User: What is the target, and where does the binder sit on it?

Advisor: The target is a bacterial DUF6892 domain-containing protein, possibly just one domain of it. The site spans helices, strands and loops, and mixes many acidic side chains with tyrosines and nonpolar patches. All structures and binding outcomes here come from computation rather than measurement.

User: The target sequence is: MKGEKIEFTDFNFKLAIIEELMYIKELIQPKFDIFEFVDSYKEREIDVEKEGYKAIPEAIEYFKELKIDKKFATEITQIYQDGGNDIYMNITPYWDGEDDSFNIEVYDDIKHFPNLKKMTLFSNDPKVYENLKLQGIDAVPL

The starting design, a 63-residue minibinder, is: GILFSVANYLEYKGYFKEAKEVREIAESGLSEKEKMEKIRDILKAIGFEKEPIYRYLEHMIKQ

Predicted complex (target, then binder):
């Protein structure tokens, strides 16, 4: 499977996977740091102190364009959504965790991860958890 | 809130003692600024000054 990339349906699902692979397990490089990125970014001045209360568009674009090799799919045993996670803090450094912008809407991407057994999610929709449990996933809200 | 997210983050990284301390501070009657200062200091003591959550706290303390 070398060289083939995972095709994601849900961007927020992809962000949860990036948390596990880039920040927790450190399996994909480089480790994106918004402050380092901004320091080297030439197309405009990004002022994290002022703009960090909302998603920084250039960080969103970086993660949308990031390709994740299929060889890492078996490394995923859980996903864990929490407002303090590195992935979210590198997109919206000064957010208060109070909006739904990172909620996963479509769970089809589970099919890519044969070892995914546990999910902690932002979602408050009980049907999400009922459906995931029917698929054999230990899914709980944060 | 975000202060409990710091505790969860520390627990995930294996810093169980510090995670407990952060939760106790978050639950305390201290002001939000005092809570942030104490938690920031805990993170500094374990070398986390470059972590996004540390930078978050530093920013909020200044506001």
């Amino acid at each position: 499977m070398k060289g083939e990339k995972i095709e994601f349906t849900d961007f927020n699902f992809k962000l949860a996977i990036i948390e596990e692979l880039m920040y927790i397990k450190e399996l994909i490089q480089p480790k994106f740091d918004i402050f380092e990125f901004v320091d080297s970014y030439k197309e405009r001045e990004i002022d994290v102190e002022k703009e960090g209360y909302k998603a920084i568009p250039e960080a969103i674009e970086y993660f949308k364009e990031l390709k994740i090799d299929k060889k890492f799919a078996t490394e995923i045993t859980q996903i864990y959504q929490d407002g303090g996670n590195d992935i979210y803090m590198n997109i919206t450094p000064y957010w208060d965790g109070e909006d739904d912008s990172f909620n996963i809407e479509v769970y089809d991407d589970i099919k890519h991860f044969p070892n995914l057994k546990k999910m902690t999610l932002f979602s408050n929709d009980p049907k999400v958890y009922e459906n995931l449990k029917l698929q054999g996933i230990d899914a709980v809200p944060l | 809130g975000i202060l409990f997210s710091v505790a969860n983050y520390l627990e995930y990284k294996g810093y169980f003692k510090e995670a407990k301390e952060v939760r106790e501070i978050a639950e305390s009657g201290l002001s939000e600024k005092e809570k942030m200062e104490k938690i920031r200091d805990i993170l500094k003591a374990i070398g986390f000054e470059k972590e996004p959550i540390y930078r978050y706290l530093e920013h909020m303390i200044k506001q």

Which parts of the binder face the target?

Advisor: Mainly helix 1 and helix 4. Each trial makes a substitution in the best design so far and is compared with that design.

User: What does K13R, in helix 1, do in the first trial?

Advisor: Predicted binding is improved. The binder's Lys13 only grazes the target's Tyr23 and Ile24, whereas Arg13 forms salt bridges with Glu19 and Asp86. Arginine's broad charged group probably spans these acids better. The binder's Tyr9 also gains a hydrogen bond to Asp86, and its Tyr12 packs against the target's Glu20 and Tyr80. K13R is carried forward.

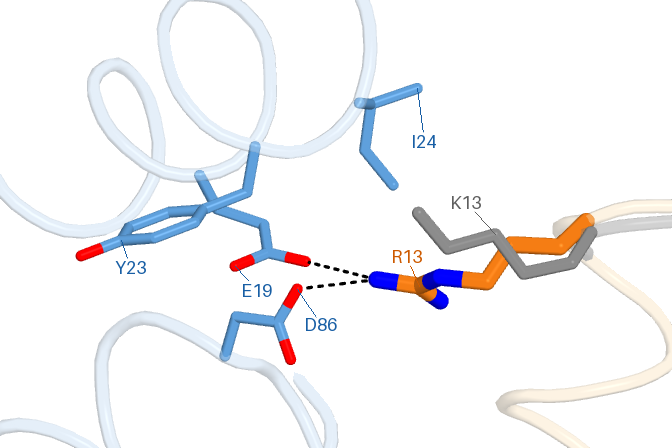
K13R, with the old side chain in gray, the new one in orange, and target residues Glu19, Tyr23, Ile24 and Asp86 in blue. Only one of the repeated predictions is pictured each time, with dashes for its possible hydrogen bonds; a bond that most other predictions lack is treated as absent in the text.

User: What about S5M, earlier in that helix?

Advisor: This is expected to be a weaker binder. Ser5 hydrogen-bonds to the target's Asp82, while Met5 instead lies against the loop residues Gly83 and Gly84. That packing apparently cannot replace a small polar contact, so serine stays.

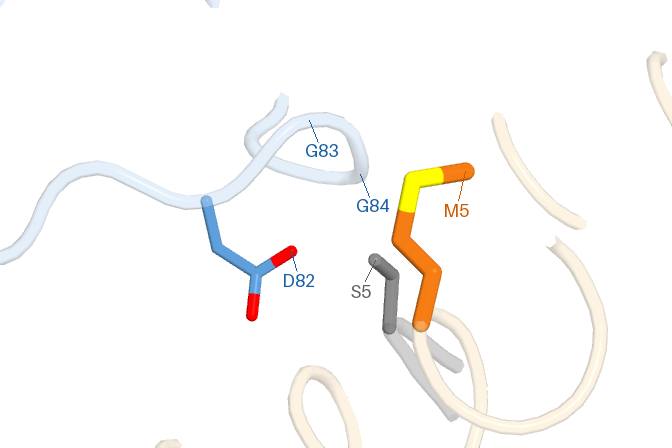
S5M beside the target's Asp82, Gly83 and Gly84.

User: And N8D, one turn along?

Advisor: Predicted binding is greatly reduced. The binder's Asn8 hydrogen-bonds to the target's Tyr80 and Asp82. Asp8 loses these bonds and puts a negative charge beside Asp82, a likely source of repulsion. The binder's Arg13 also loses its salt bridge to Glu19. Asn8 is kept.

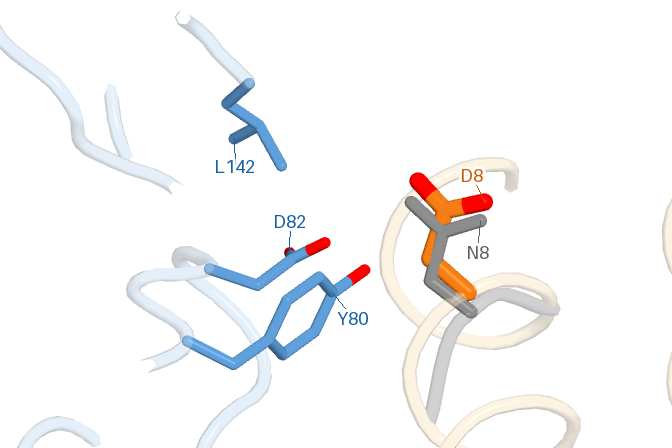
N8D with the target's Tyr80 and Asp82.

User: How does H59A, in helix 4, fare?

Advisor: It is computed to be highly unfavorable. His59 hydrogen-bonds to the target's Glu49 and Tyr53 and rests against Tyr53 and Tyr94. Alanine, short and nonpolar, keeps only the Tyr94 contact. A new hydrogen bond from the binder's Gln63 to Tyr53 does not appear to compensate, and His59 remains.

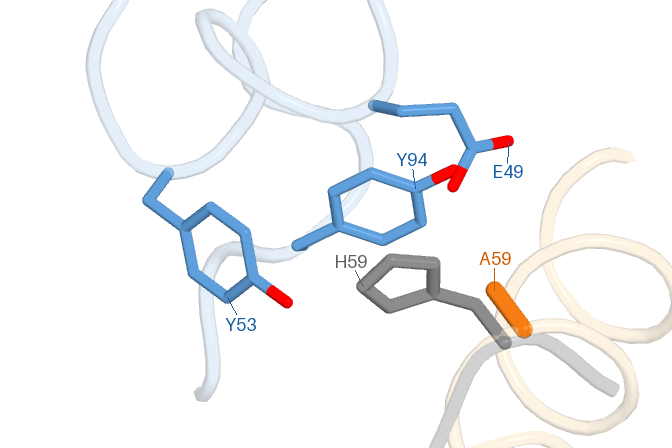
H59A among the target's Glu49, Tyr53 and Tyr94.

User: What happens with Y9A, in helix 1?

Advisor: Predicted binding is reduced. Tyr9 lies against the target's Asp86 and hydrogen-bonds to it, while Ala9 makes no lasting contact. The binder's Arg13 picks up packing against the target's Ile24, but that seems too little in exchange. Tyr9 stays.

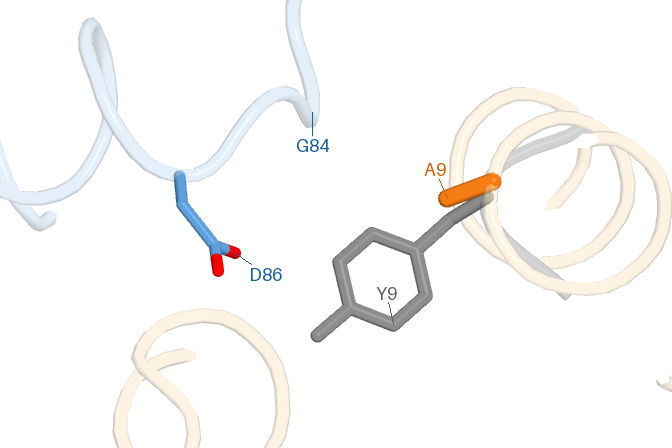
Y9A near the target's Gly84 and Asp86.

User: And Y12D, in the same helix?

Advisor: The result is expected to be a weaker binder. Tyr12 hydrogen-bonds to the target's Glu20 and Gln78 and packs against both, as well as Ile24 and Tyr80. Asp12 merely brushes Tyr80. It is probably too short and ill-suited in charge to this acidic surface, and it is dropped.

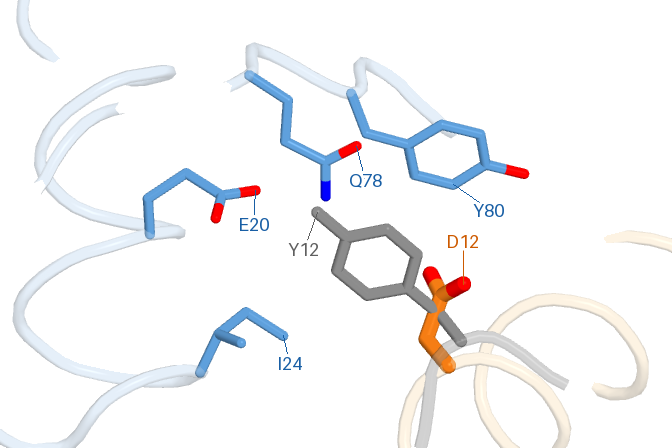
Y12D with the target's Glu20, Ile24, Gln78 and Tyr80.

User: What does Y12R do there?

Advisor: Predicted binding is improved. Arg12 gives up tyrosine's contacts with the target's Gln78, but forms a salt bridge with Glu20 and still packs against Ile24 and Tyr80. Arginine seems to supply both reach and a complementary charge. The best design so far now carries K13R and Y12R.

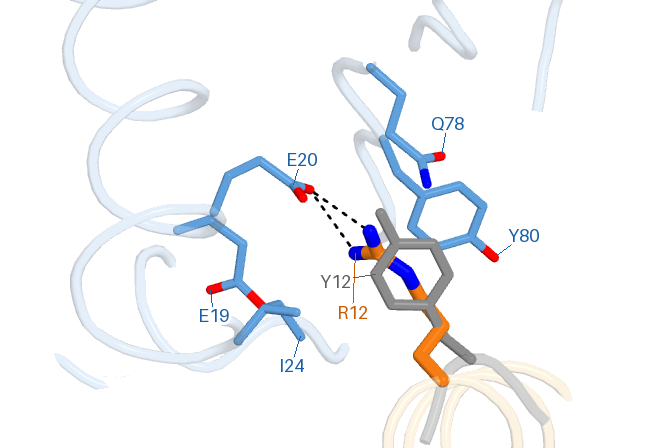
Y12R with the target's Glu19, Glu20, Ile24, Gln78 and Tyr80.

User: How about Y56K, in helix 4?

Advisor: Predicted binding is essentially unchanged. Tyr56 sits against the target's Met89 and Tyr94. Lys56 keeps the Met89 contact and hydrogen-bonds to the backbone of Trp95. Nearby, the binder's Met60 loses Tyr94, while its Pro52 and Ile53 gain packing against the target's Phe35 and Gly84, respectively. Gains and losses may cancel, and Tyr56 is retained.

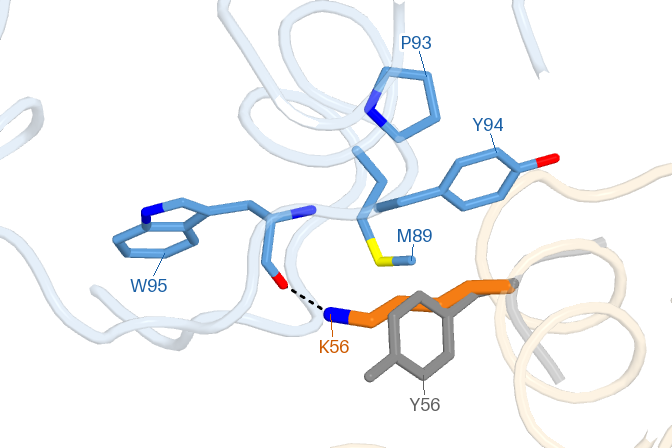
Y56K beside the target's Met89, Tyr94 and Trp95.

User: What does N8D do in helix 1 now that the binder has Arg12?

Advisor: It is again computed to be highly unfavorable. Asp8 keeps a hydrogen bond to the target's Tyr80 this time and packs against it, but asparagine's bond to Asp82 still gives way to neighboring negative charges. The binder's Tyr9 also loses its hydrogen bond to Asp86. Repulsion is the likely common cause, and Asn8 stays.

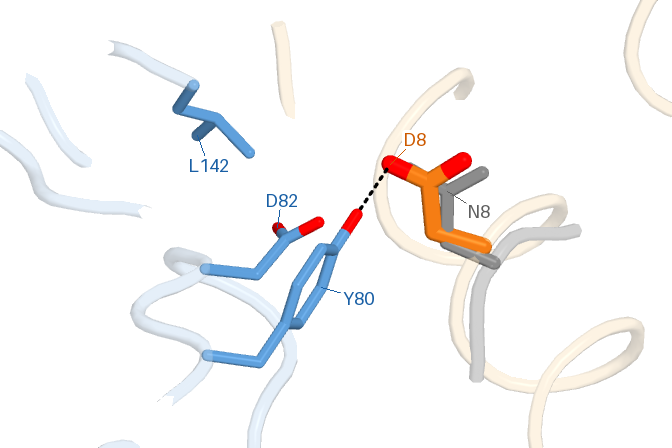
N8D in the Arg12 design, with the target's Tyr80 and Asp82.

User: And H59R, in helix 4?

Advisor: Predicted binding is about the same. Like histidine, Arg59 hydrogen-bonds to the target's Tyr53 and packs against Tyr94. It also engages Glu49 through a salt bridge, packing and a backbone hydrogen bond. Together with the alanine trial, this suggests a need for a sizable hydrogen-bonding side chain, with little benefit from added charge. His59 is kept.

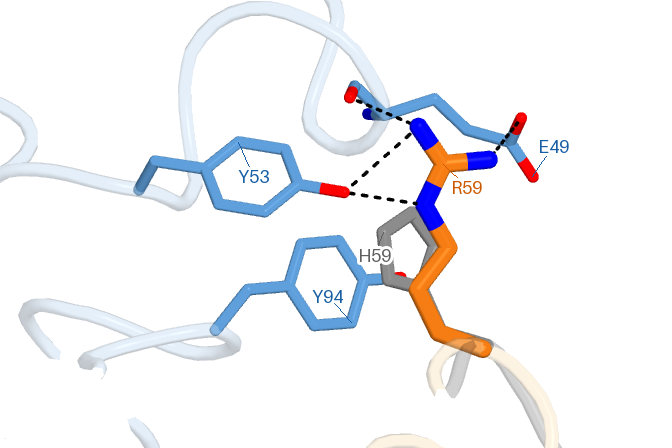
H59R among the target's Glu49, Tyr53 and Tyr94.

User: What about its neighbor, M60L?

Advisor: The substitution is computed to be neutral. Met60 touches the target's Tyr94, while Leu60 has no persistent contact, and the binder's His59 loses its bond to Glu49. New contacts elsewhere, including one from the binder's Tyr56 to the target's Trp95 backbone, may offset this. Met60 stays, though it looks dispensable.

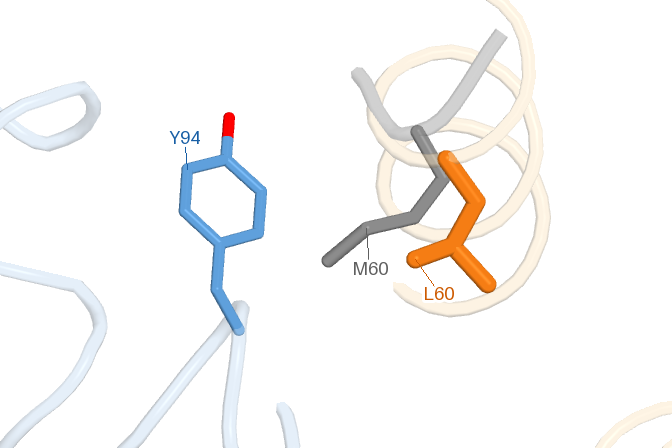
M60L beside the target's Tyr94.

User: How does N8H fare in helix 1?

Advisor: Predicted binding is essentially unchanged. His8 packs against the target's Tyr80 in place of asparagine's hydrogen bonds to Tyr80 and Asp82. Those bonds therefore seem replaceable, which points further to charge as aspartate's problem. The substitution is not carried forward.

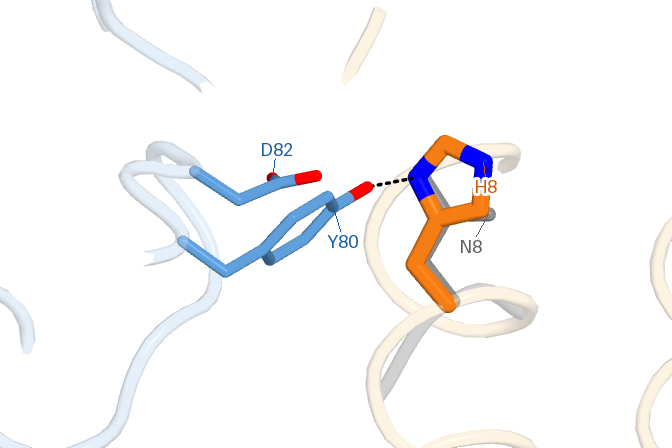
N8H with the target's Tyr80 and Asp82.

User: And K50R, in the loop before helix 4?

Advisor: It leaves predicted binding about level. Lys50 only skims the target's Asp33, and Arg50 makes no stable contact. Both are positive and sit at the margin of the interface, which probably explains the indifference. Lys50 remains.

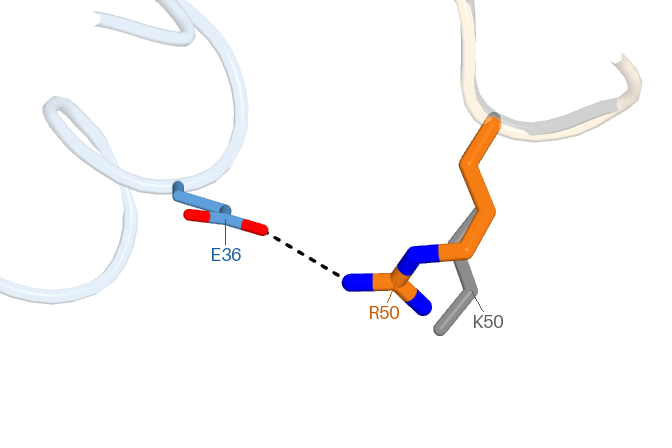
K50R with the target's Glu36.

User: What does R12M do in helix 1?

Advisor: This is expected to be a weaker binder. Met12 still packs against the target's Tyr80, but loses arginine's salt bridge to Glu20 and its contact with Ile24. Length without a polar tip appears insufficient, so Arg12 stays.

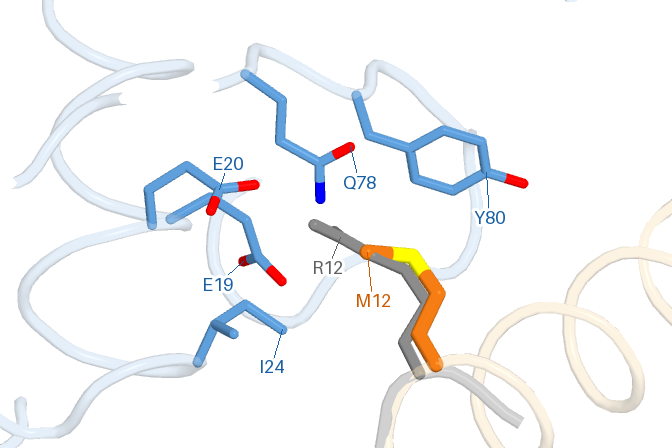
R12M with the target's Glu20, Ile24 and Tyr80.

User: And I2M, near the start of that helix?

Advisor: It is expected to be a stronger binder. Ile2 hardly reaches the target's Gly84, whereas Met2 packs against Gly83, Met89 and Asp96. The longer, unbranched chain can probably settle onto a surface that isoleucine misses. The binder's His59 also gains packing against Glu49. I2M joins Y12R and K13R in the best design so far.

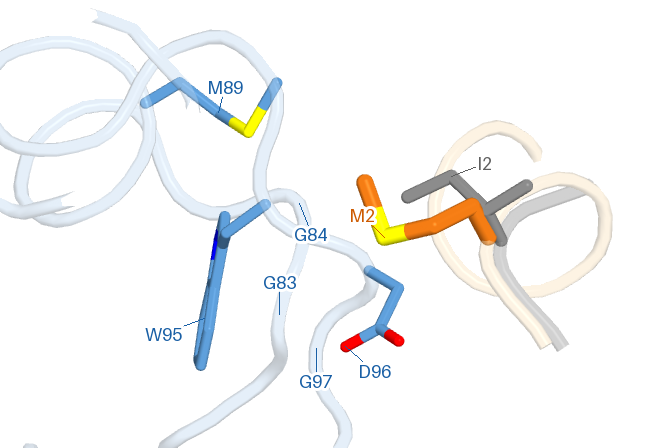
I2M among the target's Gly83, Gly84, Met89 and Asp96.

User: What about Y9K, also in helix 1?

Advisor: Predicted binding is reduced. Lys9 forms a salt bridge with the target's Asp86, replacing tyrosine's hydrogen bond and packing, and the binder's Met2 gains contact with Trp95. Since alanine also falls short, the ring itself may matter more than a matching charge. Tyr9 is kept.

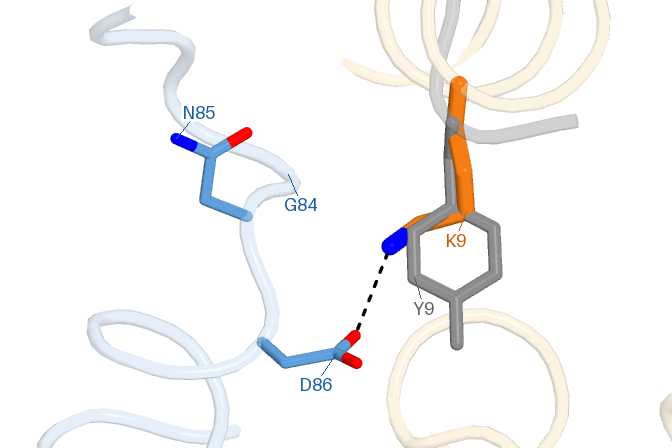
Y9K near the target's Gly84, Asn85 and Asp86.

User: How does S5T fare in the same helix?

Advisor: It is computed to be unfavorable. Thr5 keeps serine's hydrogen bond to the target's Asp82 and adds packing against Asp82 and Gly84, but the binder's Met2 loses contact with Gly83. The contacts do not clearly explain the outcome, though threonine and methionine may both crowd this spot. Ser5 stays.

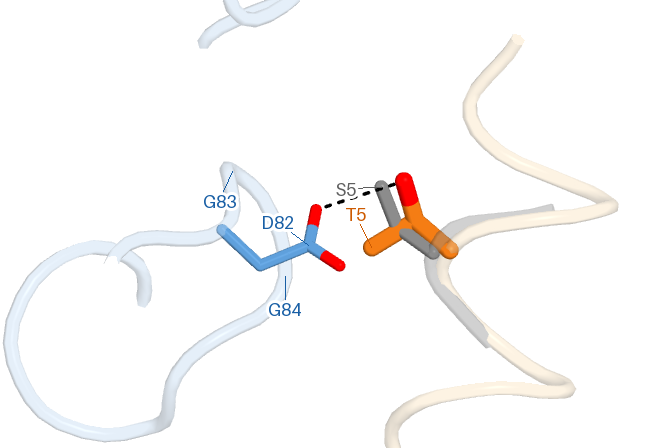
S5T beside the target's Asp82, Gly83 and Gly84.

User: And N8S, a turn further along?

Advisor: Predicted binding is about unchanged. Ser8 hydrogen-bonds to the target's Tyr80 and packs against it, but lacks asparagine's bond to Asp82. The position seems to accept polar side chains of different sizes as long as they are not negative. Asn8 is retained.

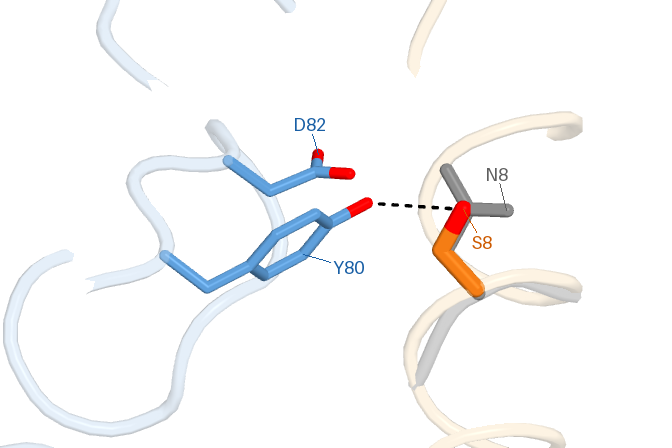
N8S with the target's Tyr80 and Asp82.

User: What happens with I53T, in helix 4?

Advisor: Predicted binding is reduced. The binder's Ile53 rests against the target's Gly84, which the smaller, more polar threonine scarcely reaches. The binder's Tyr9 also loses its hydrogen bond and packing with Asp86, so Ile53 may help position helix 1. It stays.

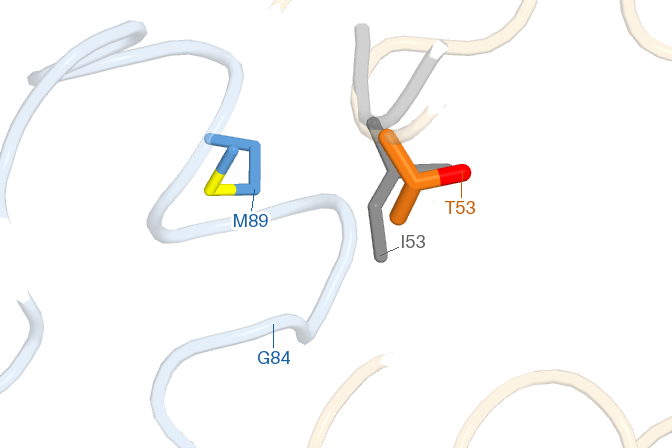
I53T near the target's Gly84 and Met89.

User: Which design is best overall?

Advisor: The one carrying I2M, Y12R and K13R. It is expected to be a much stronger binder than the starting design, and its interface is predicted with confidence.

Its sequence is: GMLFSVANYLERRGYFKEAKEVREIAESGLSEKEKMEKIRDILKAIGFEKEPIYRYLEHMIKQ

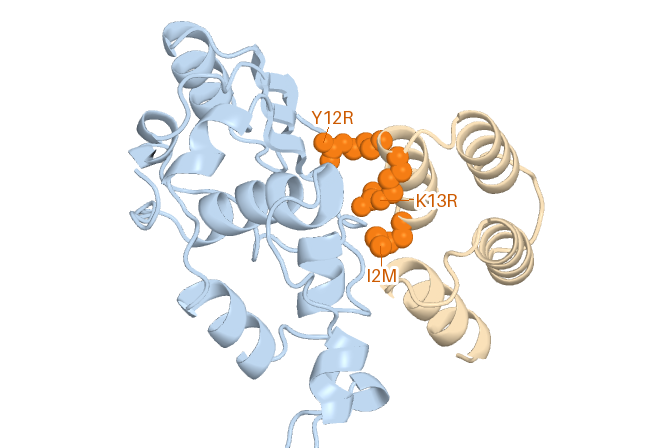
The final complex, with the target in pale blue, the binder in pale orange, and side chains that differ from the start as orange spheres.

User: What does this target want from a binder?

Advisor: On binder helix 1, the predictions favor arginines at positions 12 and 13, pairing with the target's Glu20, Glu19 and Asp86. They also favor a flexible methionine at 2 reaching Met89, a small serine at 5 bonding to Asp82, and a tyrosine at 9 against Asp86. Position 8, beside the target's Tyr80, accepts asparagine, histidine or serine.

On helix 4, they favor histidine or arginine at 59, engaging the target's Glu49, Tyr53 and Tyr94, and a nonpolar isoleucine at 53 against Gly84. Binder positions 56 and 60, and loop position 50, tolerate the substitutions tried.

The predictions most strongly disfavor a negative charge at 8 and shortening 59 to alanine. They also disfavor extra bulk at 5, aspartate or methionine at 12, threonine at 53, and losing the ring at 9. Although the site is acidic, added positive charge is predicted to help only in particular places.